Client: The target is adenine phosphoribosyltransferase, with this sequence: MLEKLKKLWETSPVVMKGHYRYVVHPITDGIPYIEPELLEDIVEKIMEVADLNVDYIVTPEAMGIPIATLLSYKTKIPLNVVRKKEYKLKGELRVYQKTGYAECKMYVNGLKKGDRVLIVDDIVSTGGTLLGMIKVLKKAGIKIADVITVFERGEGKKRIEKKTDFKIKTLLRVKDR

My starting design is a 63-residue minibinder: QKKLDSDELIEYGDLLAEIARKTGDWKEALRLMYEAEKNSKSREGAYIVLEFAQNNGLEEYLQ

Where do they meet?

Consultant: The binder's third helix lies against the target's Lys17, His19 and Tyr20 and reaches Ser125, Thr126 and Arg153. Nearby, the binder's Asp7 and Glu44 form salt bridges with the target's Arg159. Every structure and outcome here is computed, so however believable, none is a measurement.

Client: The first round puts tyrosine in place of Leu50, in the binder's third helix. What happens?

Consultant: That is predicted to strengthen binding greatly. Leucine rests against the target's Lys17 and Tyr20, while tyrosine keeps both and reaches Tyr22, so the larger ring probably covers this patch more fully. The change is carried forward.

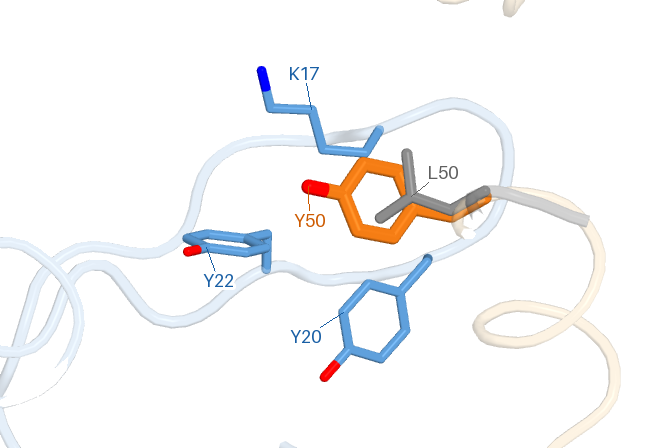
Tyrosine in place of Leu50 beside target Lys17, Tyr20 and Tyr22, with the old side chain gray, the new one orange and the target's residues blue. Each close-up shows one of several predicted models, with close polar atoms joined by dashes; some don't hold up in repeat predictions, and the text doesn't count them.

Client: What about serine in place of Asn55, further along that helix?

Consultant: Predicted binding hardly moves. Asparagine hydrogen bonds to the target's Gln97 and, through backbone, to Lys105, whereas serine only grazes Lys105. New contacts elsewhere may compensate. Asn55 stays.

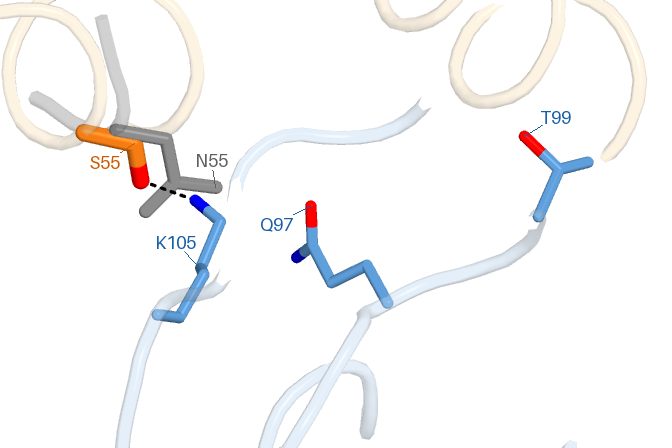
Serine in place of Asn55, with target Gln97, Thr99 and Lys105.

Client: And alanine in place of Tyr50?

Consultant: It is expected to hurt badly. A methyl group still touches the target's Lys17 but loses Tyr20 and Tyr22, which suggests that covering those rings matters.

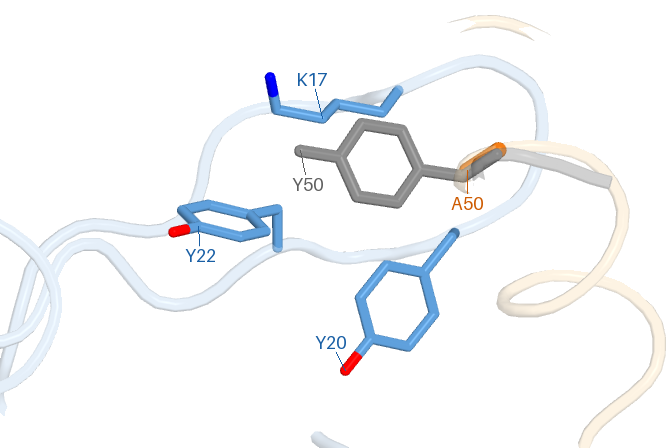
Alanine in place of Tyr50, with target Lys17, Tyr20 and Tyr22.

Client: How does glutamine in place of Glu44, in the loop before the third helix, fare?

Consultant: That design is predicted to bind worse. Glutamine keeps the hydrogen bond to the backbone of the target's Glu155 and touches Gly154, but a neutral amide cannot keep the salt bridge with Arg159. The lost charge is the likely cause.

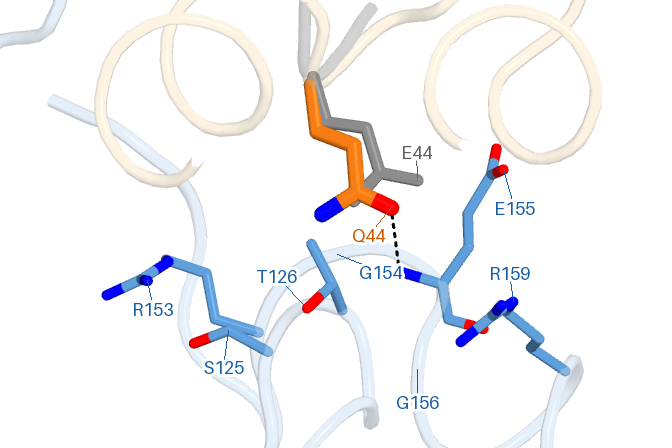
Glutamine in place of Glu44, near target Gly154, Glu155 and Arg159.

Client: Suppose we combine serine in place of Arg43, glutamine in place of Tyr47 and tyrosine in place of Leu62.

Consultant: Together they are predicted to weaken binding sharply. Ser43 gains a hydrogen bond to the target's Glu155, and Tyr62 touches Lys17 and Gly18 as leucine does. Gln47 hydrogen bonds to the target's Tyr20 and Ser125 but loses the ring's contact with Arg153. Removing that ring is a plausible culprit, though it is not isolated.

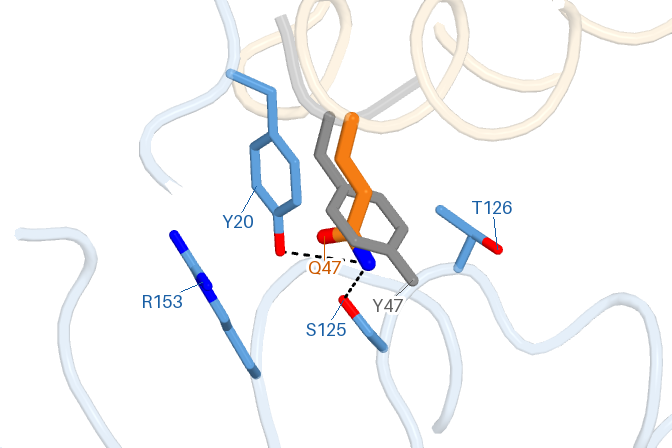
Glutamine in place of Tyr47, with target Tyr20, Ser125, Thr126 and Arg153.

Client: What does aspartate in place of Glu44 do?

Consultant: It is expected to help. The shorter acid gives up the target's Glu155 and Arg159 for a salt bridge with Arg153, despite approaching the like-charged Asp176. Given the glutamine result, this position seems to favor a negative charge paired with an arginine. Asp44 joins Tyr50 in the best design so far.

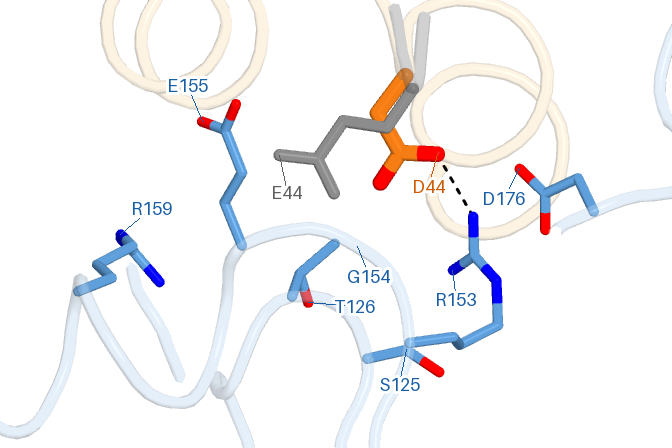
Aspartate in place of Glu44, near target Arg153, Arg159 and Asp176.

Client: And lysine in place of Tyr50?

Consultant: This is predicted to bind far worse, and the binder can no longer be placed with confidence. Losing the ring and putting a positive charge beside the target's Lys17 could both contribute.

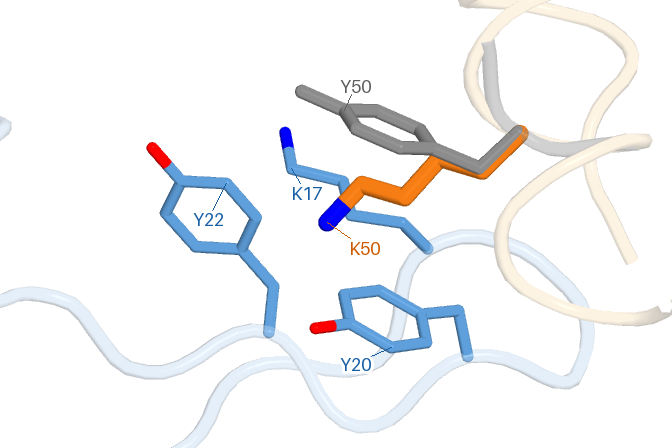
Lysine in place of Tyr50, laid onto the earlier design's pose beside target Lys17, Tyr20 and Tyr22.

Client: Take aspartate in place of Glu11, serine in place of Ala46 and aspartate in place of Leu62.

Consultant: The set is expected to hurt severely, and no reliable pose emerges. Beforehand, Glu11 in the first helix just brushes the target's Lys98, Ala46 sits against His19 and Tyr20, and Leu62 lies on Lys17 and Gly18. Making those two nonpolar contacts polar may be costly, but the effects cannot be separated.

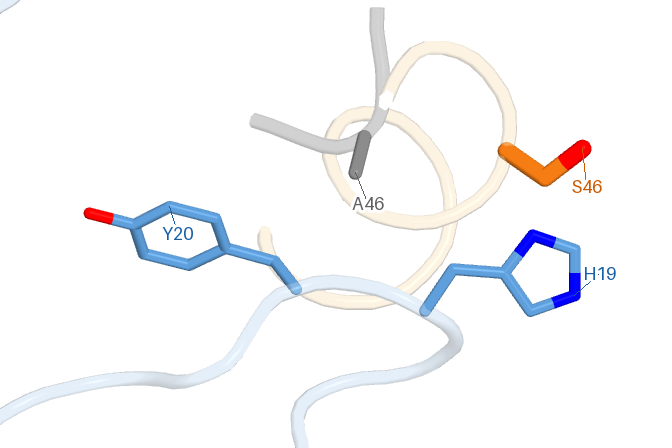
Serine in place of Ala46, laid onto the earlier design's pose beside target His19 and Tyr20.

Client: What about lysine in place of Tyr34, methionine in place of Glu37 and tyrosine in place of Ala46?

Consultant: That combination is predicted to weaken binding. The second helix loses both Tyr34's packing and Glu37's hydrogen bond to the target's His19. Tyr46 touches His19 and Tyr20 just as alanine does, so its bulk adds no partner. This round cannot apportion the loss.

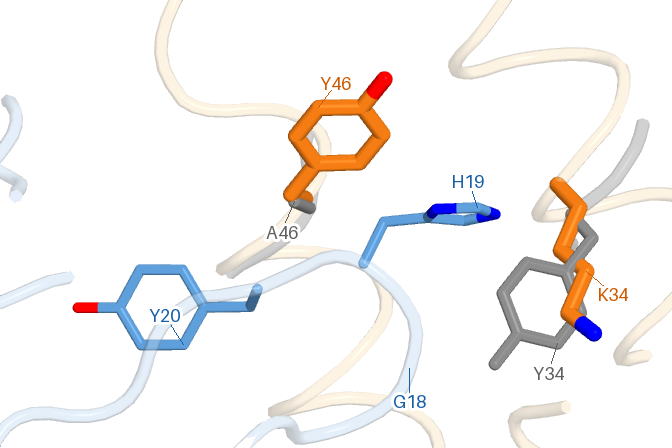
Tyrosine in place of Ala46 and lysine in place of Tyr34, with target Gly18, His19 and Tyr20.

Client: How about arginine in place of Asn56, at the end of the third helix?

Consultant: It is expected to make little difference. Asparagine has no lasting contact, while arginine forms a salt bridge with the target's Glu103. The binder's Asp14 also comes near Glu103, perhaps offsetting the gain. The change is not kept from this round.

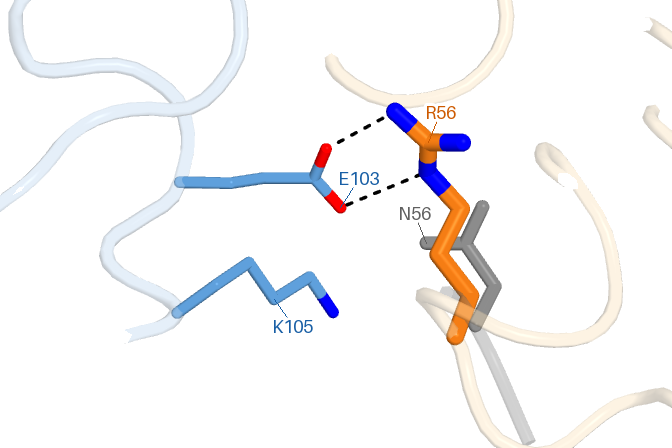
Arginine in place of Asn56, with target Glu103 and Lys105.

Client: And lysine in place of Arg43?

Consultant: Binding is predicted to stay about level. In the best design so far, this loop arginine pairs with the target's Glu155. Lysine lets go, so the bridge seems dispensable, but Arg43 remains.

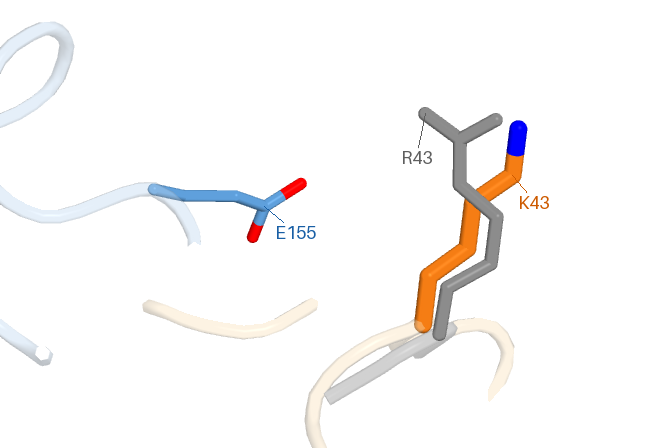
Lysine in place of Arg43, with target Glu155.

Client: What happens with glutamine in place of Glu37?

Consultant: The expected effect is neutral. The hydrogen bond to the target's His19 fades to a faint touch, while the binder's Arg21 gains a bridge to the target's Glu103. The bond is either minor or compensated, and Glu37 stays.

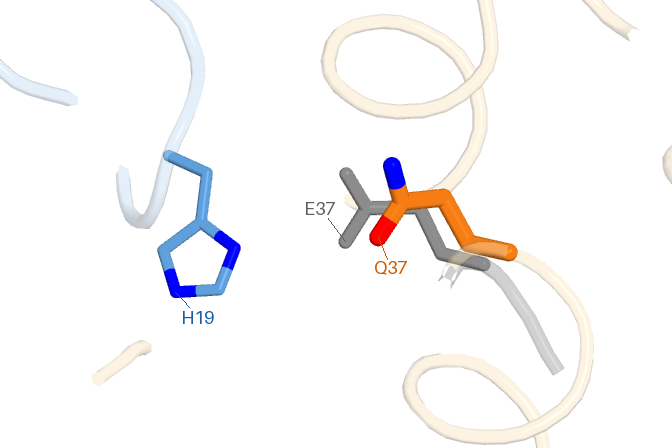
Glutamine in place of Glu37, with target His19.

Client: Now take glutamate in place of Tyr34, glutamate in place of Gln54 and arginine in place of Asn56.

Consultant: This design is predicted to bind better. Arg56 bridges to the target's Glu103, position 34 loses its contact with His19, and position 54, in the third helix, has no stable partner before or after. Since Arg56 alone is neutral, the contacts don't explain the gain. All three changes are carried forward.

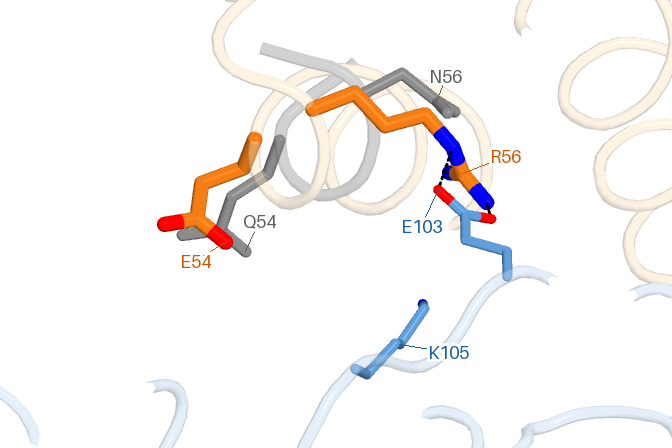
Arginine in place of Asn56 and glutamate in place of Gln54, with target Glu103 and Lys105.

Client: What of aspartate in place of Glu11, asparagine in place of Arg56 and aspartate in place of Gly57?

Consultant: They are expected to hurt considerably. The pose shifts, and position 56 trades its bridge to the target's Glu103 for glancing contact with Gly100 and Tyr101. Position 11 loses a faint touch on the target's Lys163, and Asp57 finds no partner. Glycine may allow a turn that aspartate strains, but no single change can be blamed.

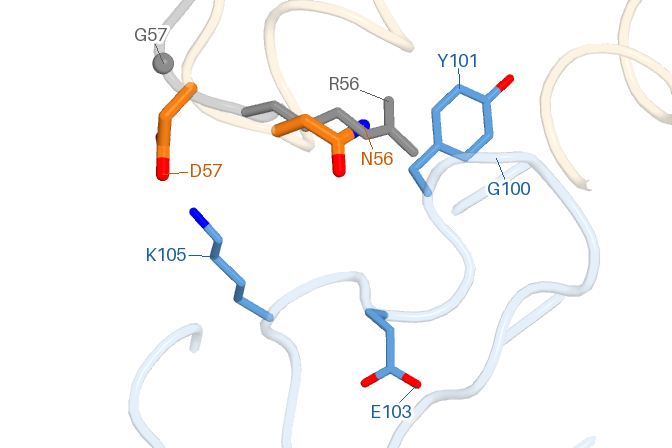
Asparagine in place of Arg56 and aspartate in place of Gly57, with target Gly100, Tyr101, Glu103 and Lys105.

Client: And asparagine in place of Leu62, near the binder's end?

Consultant: It is predicted to weaken binding. Leucine covers the target's Lys17 and Gly18, while asparagine scarcely reaches Lys17, and the binder's Glu59 loses its bridge to that lysine. A nonpolar side chain probably fits better against the lysine's hydrocarbon stem.

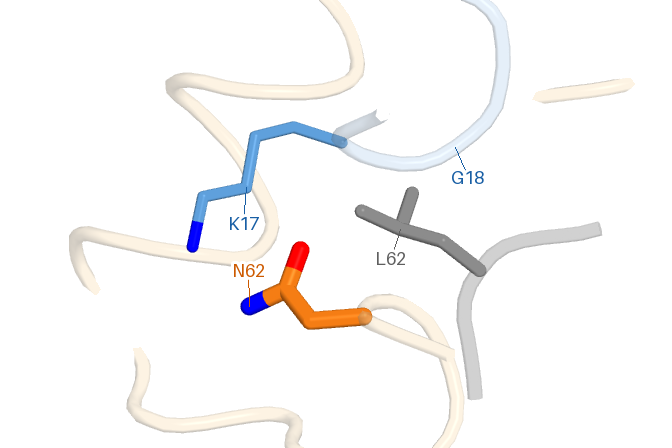
Asparagine in place of Leu62, with the old binder laid onto the new pose beside target Lys17 and Gly18.

Client: How does glutamine in place of Glu18, in the first helix, compare?

Consultant: It is predicted to bind about as well. Glutamate leans on the target's Tyr101 and glutamine does not, so that contact appears to contribute little. Glu18 stays.

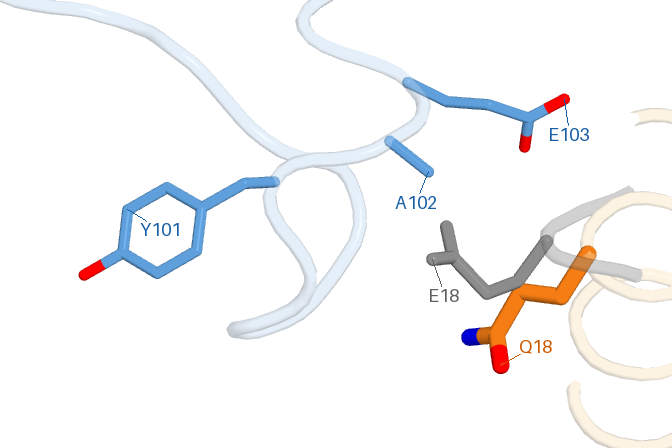
Glutamine in place of Glu18, with target Tyr101, Ala102 and Glu103.

Client: What about tyrosine in place of Ala46 on its own?

Consultant: That is predicted to bind much worse. Tyrosine keeps the target's Tyr20 and hydrogen bonds to the backbone of the target's Arg21, but loses His19. The binder's Ile10 also leaves the target's Thr126. The ring may be too bulky here, which would fit the earlier combination containing it.

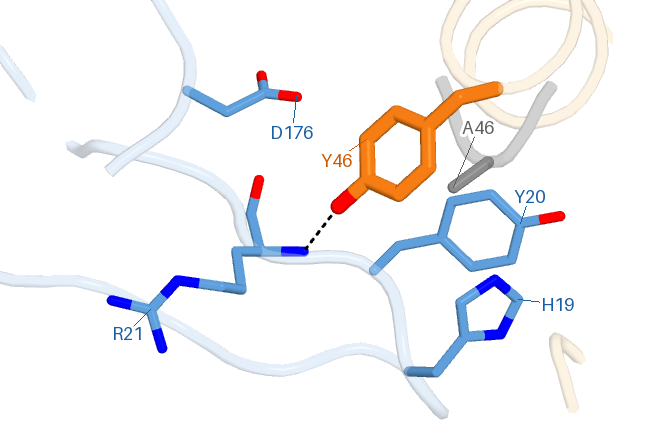
Tyrosine in place of Ala46, with target His19, Tyr20, Arg21 and Asp176.

Client: And glutamine in place of Tyr50?

Consultant: It is expected to hurt a great deal. Glutamine holds the target's Tyr20 but loses Lys17 and Tyr22, and the binder's Asp44 loses its bridge to Arg153. Like leucine, alanine and lysine, it apparently cannot stand in for the broad ring.

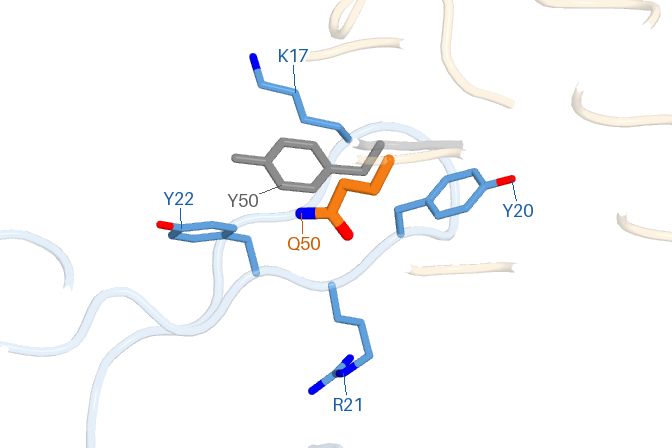
Glutamine in place of Tyr50, with target Lys17, Tyr20, Arg21 and Tyr22.

Client: What does histidine in place of Leu15, in the first helix, do?

Consultant: Predicted binding is essentially unchanged. Leucine only skims the target's Tyr101 and histidine makes no consistent contact, so there is probably little to lose. Leu15 stays.

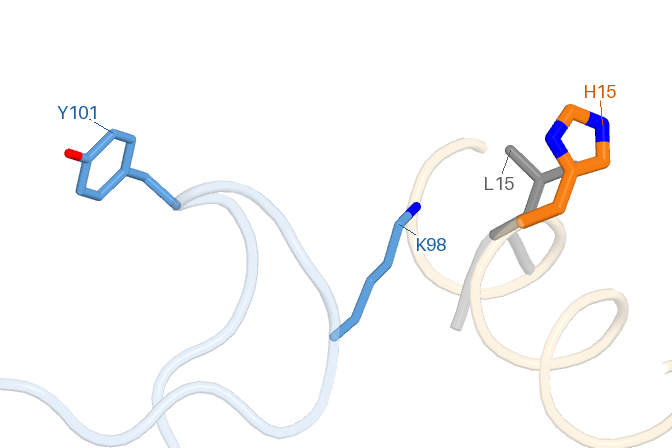
Histidine in place of Leu15, with target Lys98 and Tyr101.

Client: Which design comes out best overall?

Consultant: The one carrying Glu34, Asp44, Tyr50, Glu54 and Arg56. It is predicted to bind far better than the start, with a confidently modelled interface. Its sequence is: QKKLDSDELIEYGDLLAEIARKTGDWKEALRLMEEAEKNSKSRDGAYIVYEFAENRGLEEYLQ

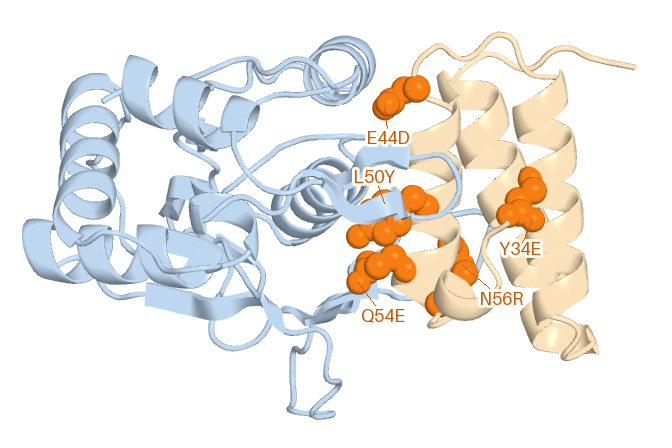
The whole final complex, with the target pale blue, the binder pale orange and the side chains that differ from the start as orange spheres.

Client: So what does this target want from a binder?

Consultant: The predictions favor close packing around the target's Lys17 to Tyr22: tyrosine at binder position 50, a small residue such as alanine at 46, and nonpolar leucine at 62. They also favor an acid at 44, preferably aspartate paired with the target's Arg153. Binder Tyr47, spanning the target's Tyr20, Ser125, Thr126 and Arg153, looks worth keeping, though it is never changed alone. The binder's Glu34, Glu54 and Arg56 are favored only as a set, while positions 15, 18, 37, 43 and 55 tolerate the single changes tried.

The predictions argue against small or flexible polar residues at 50, bulk at 46, a neutral amide at 44 and a small polar residue at 62. An extra hydrogen bond or salt bridge is not by itself a reason to expect tighter binding.